# Designing a minibinder against a MerR family regulator

The target is a MerR family DNA-binding transcriptional regulator from Tsukamurella, possibly just one domain of it.

Target sequence: MNADTSVIVKPELQMRDLCARTGATPRMIRHYEATGILAPDRGANGYRVFTEDDVRTVSDARCLIEAGLSAAETADLVGIVCGEAPATPEEVESALARIKDRRTVLDARIRELNAARRKLDELRDYVVDNR

Starting minibinder sequence: MGYFEYLREKARELKREARARGDEEAARVFRYLQRKYNAKAVQNPDVEPSDESIDEFRRLAAQGVLSEEIAEAMYRAALEYVRLRREAQ

Structure prediction before any mutation:
């Protein structure tokens, strides 16, 4: 597949390439490996090699972690989110329960933030009324 | 090598073989299995198979979750792990 008539594409990515493509730092990538989100191969020289599938996995993992999931929860979910194979009914139910739990935590935080906003509104009104 | 780590490595090998023969659908499923067992190996490194857990691959095929070919490959990998562990004792 290395003919001059085709685009020469390196199917293997190095750490620097993966970081550039995803915005992740090398430390984040090593953490994803340590927690099971990624399982990169090793090249002939012993260095990590990554694929286009890993770019997608890192991007999805970042979204899940920003939504408040732990690395372990993210490792469990990223395979389902990527849609590469049918999930079992048990895997689907577990994923839905996890998402529901995280939404509940976020809803509680939203209520706290809204309360804080209301207190600022009250303070503003007091200041205006007592100028 | 633990059970989930063994299954991860077999899925990686089967993924490469599927890609080499042009079977991208099988390769996608083996990539999913590779990641699944990687996560399990990291989180639960000392788990050992039971007869029920090994039979799960065939049940997944019967439910249509895995193709029979893929499920059988993983079933055989699990049996080989058990054989190798027994011989190491």
């Amino acid at each position: 597949m290395n003919a001059d008539t085709s685009v020469i594409v390196k199917p293997e990515l190095q750490m620097r390439d993966l970081c550039a493509r995803t915005g992740a730092t090398p430390r984040m990538i090593r953490h994803y490996e340590a927690t099971g989100i990624l399982a990169p191969d090793r090249g002939a020289n012993g260095y990590r090699v990554f694929t286009e599938d890993d770019v997608r996995t890192v991007s999805d993992a970042r979204c899940l972690i920003e939504a408040g999931l732990s690395a372990a929860e993210t490792a469990d979910l990223v395979g389902i989110v990527c849609g590469e194979a049918p999930a079992t009914p048990e895997e689907v139910e577990s994923a839905l329960a996890r998402i529901k739990d995280r939404r509940t935590v976020l809803d509680a935080r939203i209520r706290e933030l809204n309360a804080a906003r209301r207190k600022l509104d009250e303070l503003r009104d007091y200041v205006v009324d007592n100028r | 090598m633990g059970y989930f780590e063994y299954l991860r490595e077999k899925a990686r090998e089967l993924k490469r073989e599927a890609r080499a023969r042009g079977d991208e659908e099988a390769a996608r499923v083996f990539r999913y299995l590779q990641r699944k067992y990687n996560a399990k190996a990291v989180q639960n490194p000392d788990v050992e198979p039971s007869d029920e857990s090994i039979d799960e691959f065939r049940r997944l095929a019967a439910q249509g979750v895995l193709s029979e070919e893929i499920a059988e490959a993983m079933y055989r990998a699990a049996l080989e792990y058990v054989r190798l562990r027994r011989e190491a004792q």

Every structure and binding effect here is a prediction, computed from modelled interfaces rather than measured.

## Across the binder's helices

Carrying I70V, the binder is predicted to bind like the running best, which for now is the starting design. The substitution trims a methyl group from helix 4. Neither version settles into a reliable position on the target, so there are no contacts to compare, and Ile70 stays.

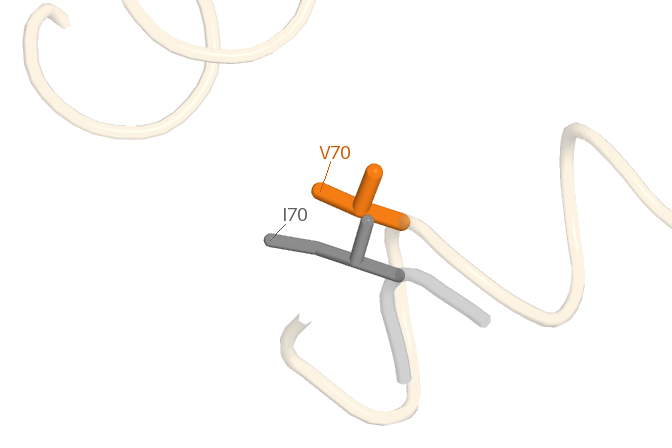
I70V, with no target residue near enough to draw; close-ups show the old side chain in gray, the new one in orange and target residues in blue. Dashes in these pictures mark polar contacts in a single prediction; the description keeps to bonds found in a majority of the models.

Introduced into helix 2, Q43H gives a predicted affinity that is essentially conserved. One polar side chain replaces another, the binding mode remains uncertain, and Gln43 is kept.

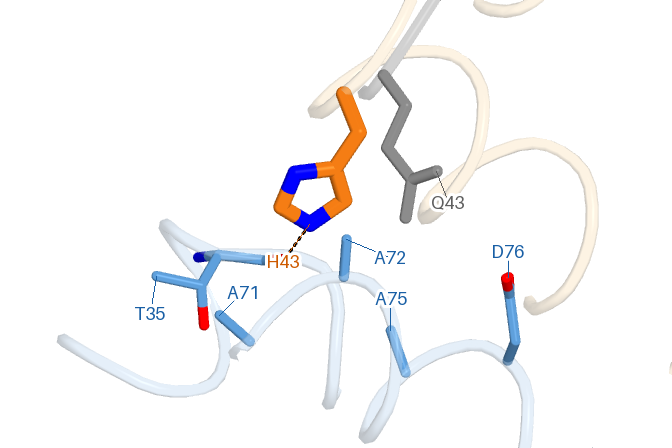
Q43H with target residues Ala72, Ala75 and Asp76.

According to the prediction, the R12K variant binds the target much as the running best does. Lysine preserves the positive charge on helix 1, but the complex is still undefined, and Arg12 remains.

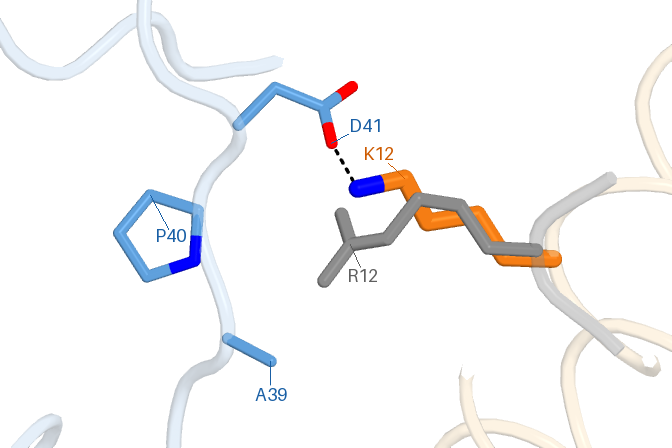
R12K with target residues Ala39, Pro40 and Asp41.

With A39W, the binder is expected to bind worse than the running best, and the substitution is dropped. Tryptophan may be too bulky for this spot on helix 2, though without a dependable pose that is only a guess.

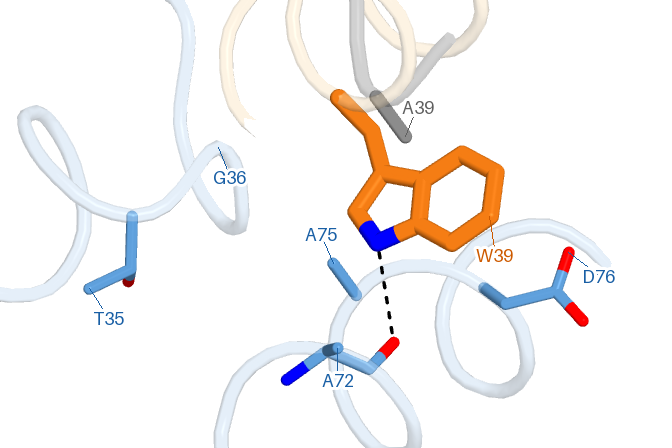
A39W with target residues Thr35, Gly36, Ala75 and Asp76.

R12N+L60M leaves the computed affinity about where it was. The pair removes a charge from helix 1 and swaps a hydrophobic side chain on helix 3. The binder still finds no clear placement, and neither substitution is kept.

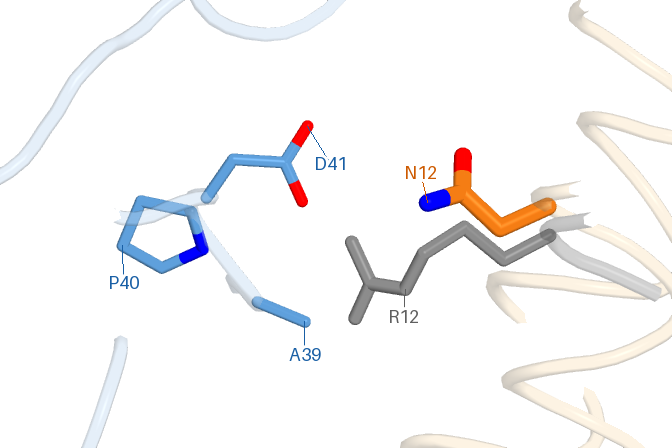
R12N with target residues Ala39, Pro40 and Asp41.

The R35N variant is predicted to bind better and becomes the running best. The binder now takes up a well-defined pose, with Asn35 on helix 2 resting against the target's Val78. A short, neutral side chain may fit here more easily than a long, charged one, although the earlier pose is too uncertain to show what arginine was doing.

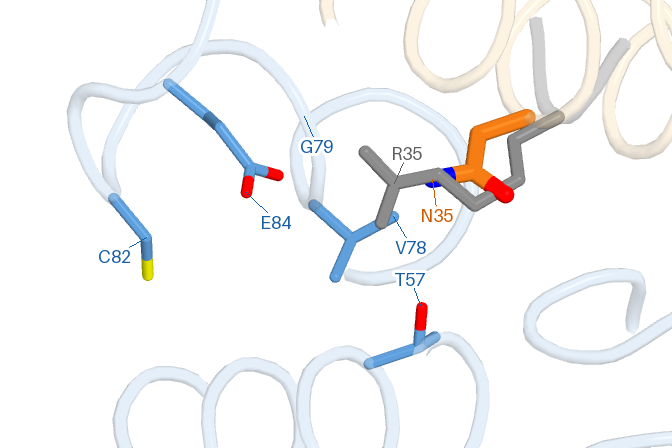
R35N with target residues Thr57, Val78, Gly79 and Glu84.

## Helices 1 and 2 against the target

Carrying R12F+K15L, the binder is modelled as binding worse than the running best. Its Arg12 had hydrogen-bonded to the backbone of target Ala39, and its Lys15 had formed a salt bridge with target Asp53. Hydrophobic side chains can do neither, which may be why the pose becomes uncertain. The pair is discarded, with no way to apportion the loss.

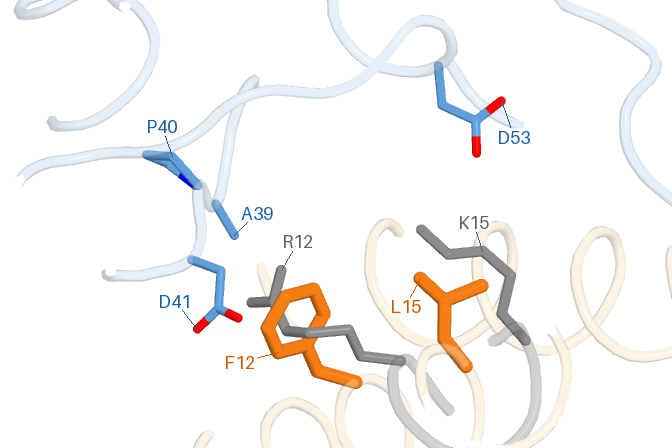
R12F+K15L with target residues Ala39, Pro40, Asp41 and Asp53.

Introduced into the binder, Y32F gives a predicted affinity that is roughly conserved. Tyr32 lies against target Ala85 and hydrogen-bonds to Glu91. Phenylalanine gives up that bond but contacts the target's Gly79, Ile80, Ala85, Pro86 and Ala87, so broader packing plausibly makes up for the missing hydroxyl. Tyr32 stays.

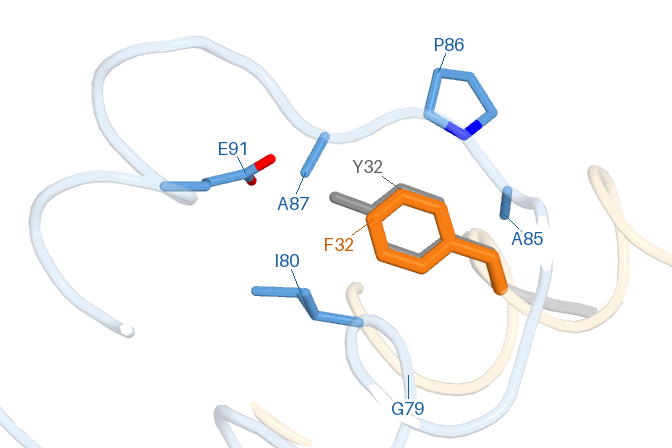
Y32F with target residues Gly79, Ile80, Ala85, Pro86, Ala87 and Glu91.

According to the prediction, the A20D variant binds about as well as the running best. Neither side chain at this helix 1 position makes lasting contact with the target, which probably explains why the added charge matters little. Ala20 is retained.

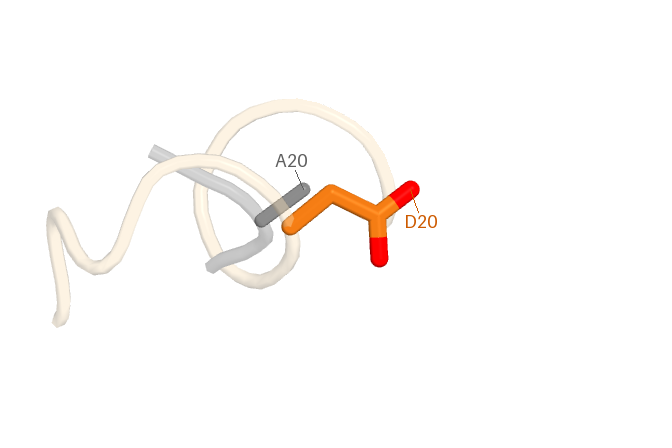
A20D, with no target residue near enough to draw.

With N38F, the binder is predicted to bind far worse. Asn38, on helix 2, hydrogen-bonds to the backbone of Gly36 and Leu38 in a target loop and nestles against that loop's Gly36 and Ala39. With phenylalanine, the complex loses its defined arrangement. Exposed backbone likely needs a hydrogen-bonding partner, which a phenyl ring cannot provide, and Asn38 stays.

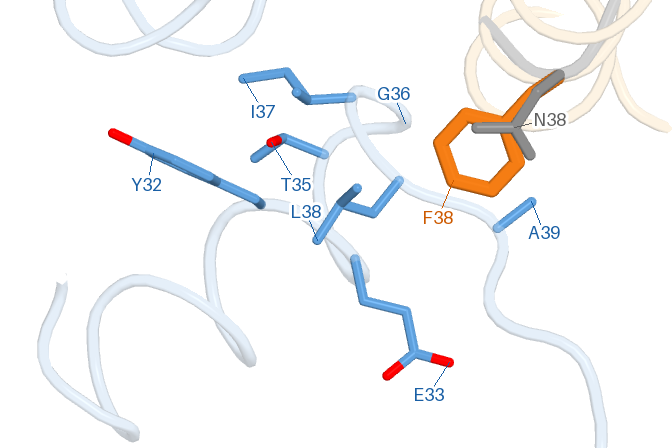
N38F overlaid on the earlier design's pose, with target residues Gly36, Leu38 and Ala39.

## The target's acidic side chains

R16F+R31E gives a computed affinity that is severely compromised, and the pair is rejected. The binder's Arg16 had formed a salt bridge with target Asp41. Its Arg31 had bridged to target Glu84 and lain against Asp53 and the like-charged Arg56. The variant has no reliable pose. Removing a salt bridge and bringing a negative charge toward acidic residues could each be responsible.

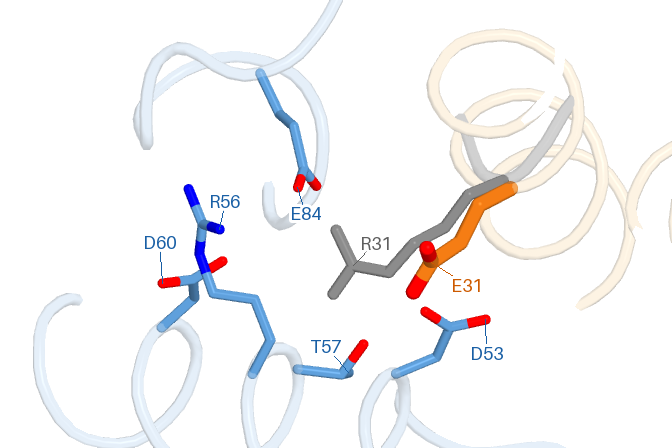
R31E overlaid on the earlier design's pose, with target residues Asp53, Arg56 and Glu84.

The K15R variant is expected to bind worse than the running best. Lys15 packs against target Asp53 and pairs with its charge. Arginine could in principle do the same, yet the pose becomes uncertain. The contacts do not explain this, but positive charge alone appears insufficient, and Lys15 remains.

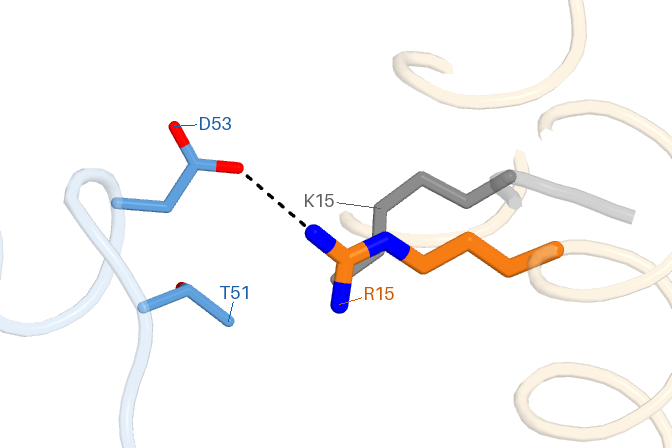
K15R with target residues Thr51 and Asp53.

Carrying Q43K, the binder is predicted to bind better, and this candidate becomes the running best. Gln43's hydrogen bond to target Asp76 turns into a salt bridge from Lys43, while the binder's Tyr32 gains packing against target Glu91. A full positive charge probably suits the aspartate better than a neutral amide. The mostly uncharged histidine made no difference here, though it was tried before the binder had a defined pose.

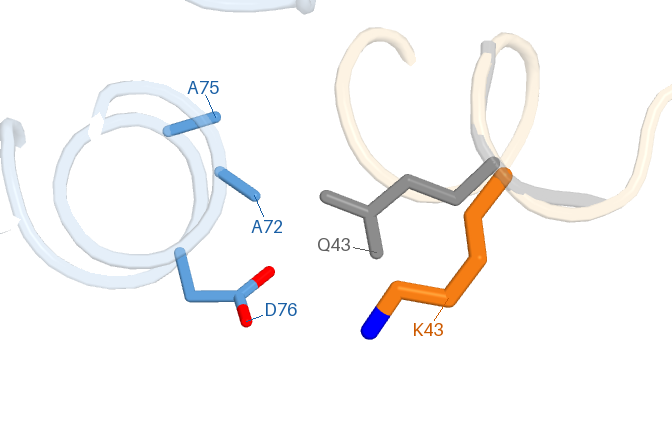
Q43K with target residues Ala72, Ala75 and Asp76.

Introduced together, R16K+L60T give a predicted affinity that is sharply reduced, and both are dropped. The local contacts hardly account for it: Lys16 keeps the salt bridge to target Asp41, and Thr60 only grazes target Thr88, as Leu60 did. Elsewhere, the binder's Lys15 loses its bridge to target Asp53 and its Arg8 leaves target Ala39, although its Arg12 gains a bridge to Asp41. Either substitution might have disturbed how helix 1 sits.

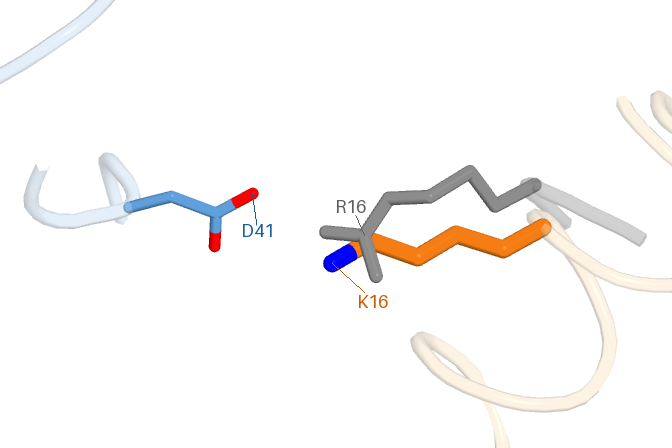
R16K with target residue Asp41.

According to the prediction, the R31Y variant binds far better, making it the new running best. Arg31 had salt bridges to target Asp53 and Glu84, but also sat close to the positive Arg56. Tyr31 still packs against Asp53, and it hydrogen-bonds to that residue's backbone and to target Asp54 and Thr57. A neutral ring with a hydroxyl seems to suit this mixed-charge patch, offering packing and hydrogen bonds without repulsion.

The pose also shifts, which may contribute. The binder's Arg12 and Lys15 now form salt bridges with target Asp41, and Arg12 reaches the backbone of target Pro40. In exchange, Lys15 lets go of target Asp53 and Tyr32 loses its hydrogen bond to target Glu91.

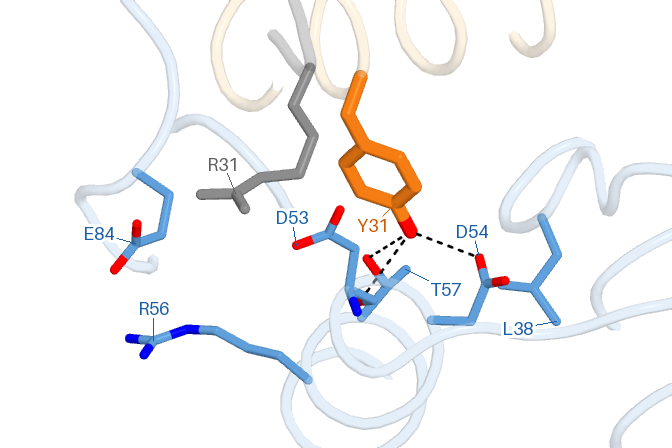
R31Y with target residues Asp53, Asp54, Arg56, Thr57 and Glu84.

With Y31D, the binder is modelled as binding far worse, so Tyr31 stays. Aspartate loses tyrosine's hydrogen bonds and puts a negative charge beside target Asp53. The binder's Arg12 and Lys15 also lose their bridges to target Asp41, with Lys15 returning to Asp53. Charge repulsion is a likely factor, and may have played a part with glutamate at this position too.

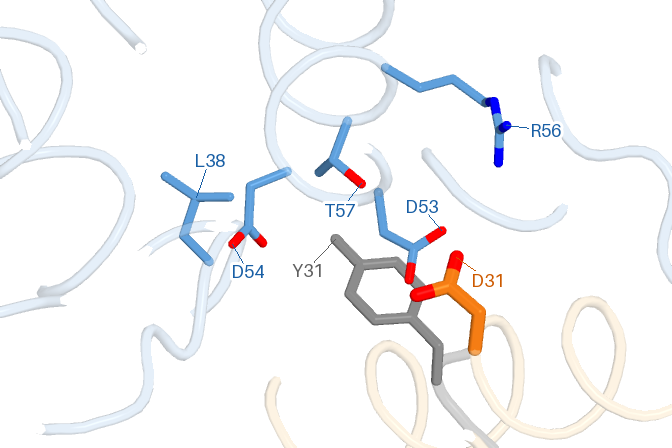
Y31D with target residues Asp53, Asp54, Arg56 and Thr57.

## Around the target's Gly36 loop

A39L leaves the predicted affinity about the same. The binder's Ala39 touches target Ala75, and leucine extends that contact to Gly36. The binder's Tyr32 picks up target Pro86, but its Val42 loses target Thr35 and Gly36. The gains and losses appear to cancel, and Ala39 is kept.

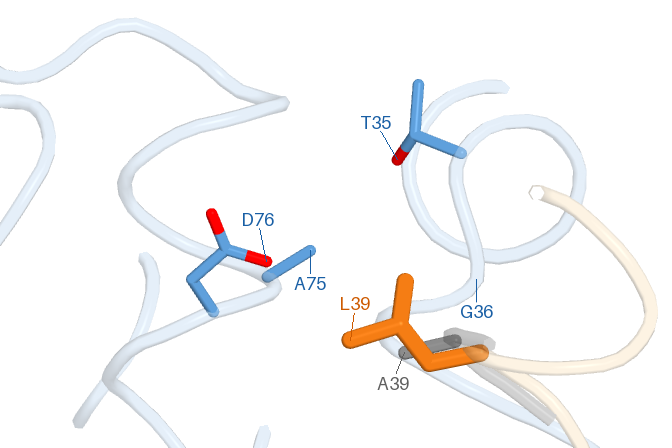
A39L with target residues Thr35, Gly36 and Ala75.

The N38H+Q63M variant is predicted to bind better and takes over as the running best. Like asparagine, His38 hydrogen-bonds to target backbone, now at Glu33 and Leu38 instead of Gly36 and Leu38, and it lies against the target's Gly36 and Ala39. The contrast with phenylalanine suggests that a ring is acceptable here if it can form hydrogen bonds.

On helix 3, Gln63 had only brushed target Thr88, whereas Met63 packs against Pro89, a natural partner for a nonpolar side chain. The binder's Tyr32 gains contacts with target Gly83 and Glu84, while its Val42 and Val65 lose theirs with target Gly36 and Ala87, respectively. Neither substitution is tested alone, so the credit belongs to the pair.

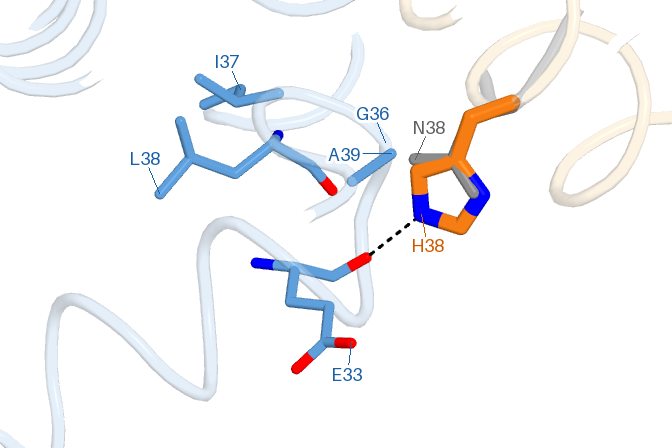
N38H with target residues Glu33, Gly36, Leu38 and Ala39.

## The assembled interface

The best design overall carries R31Y+R35N+N38H+Q43K+Q63M. It has a confidently modelled interface and is predicted to bind far better than the starting design.

Final sequence: MGYFEYLREKARELKREARARGDEEAARVFYYLQNKYHAKAVKNPDVEPSDESIDEFRRLAAMGVLSEEIAEAMYRAALEYVRLRREAQ

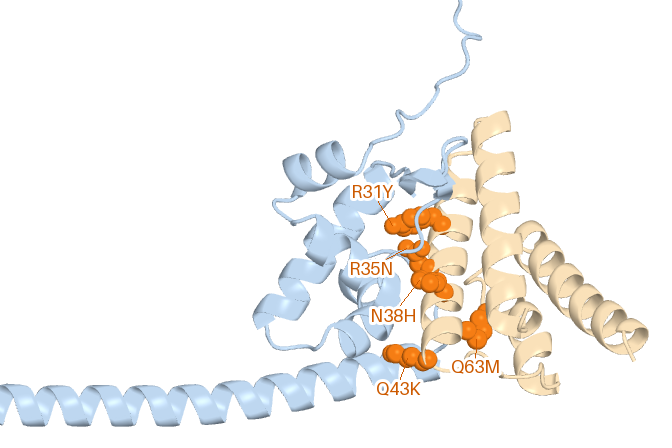
The whole final complex, with the target in pale blue, the binder in pale orange and side chains that differ from the start as orange spheres.

## What this target wants from a binder

The predictions favor positive side chains facing the target's exposed acids. The binder's Arg12, Lys15 and Arg16 gather around target Asp41, and Lys43 pairs with target Asp76. Further salt bridges join binder Arg19, Lys36 and Arg59 to target Asp53, Glu91 and Glu90, respectively, and binder Glu24 to target Lys10, though none of these four positions is varied.

On helix 2, the predictions favor neutral side chains that can both pack and hydrogen-bond: tyrosine at 31 for the target's Asp53, Asp54 and Thr57, and histidine or asparagine at 38 for the backbone around target Gly36. Position 32 accepts either tyrosine or phenylalanine, and position 39 alanine or leucine. Asparagine is preferred to arginine at 35, although it has no steady contact in the final model. The binder's Leu33, Leu60, Met63, Val65 and Leu66 supply nonpolar packing along the target's Pro86, Thr88 and Pro89.

The predictions argue against a negative charge at binder position 31, phenylalanine at 38 and, less certainly, tryptophan at 39. They also disfavor combinations that replace helix 1's positive side chains with hydrophobic ones. Even charge-preserving swaps there deserve caution, since predicted binding falls with K15R alone and with R16K alongside L60T.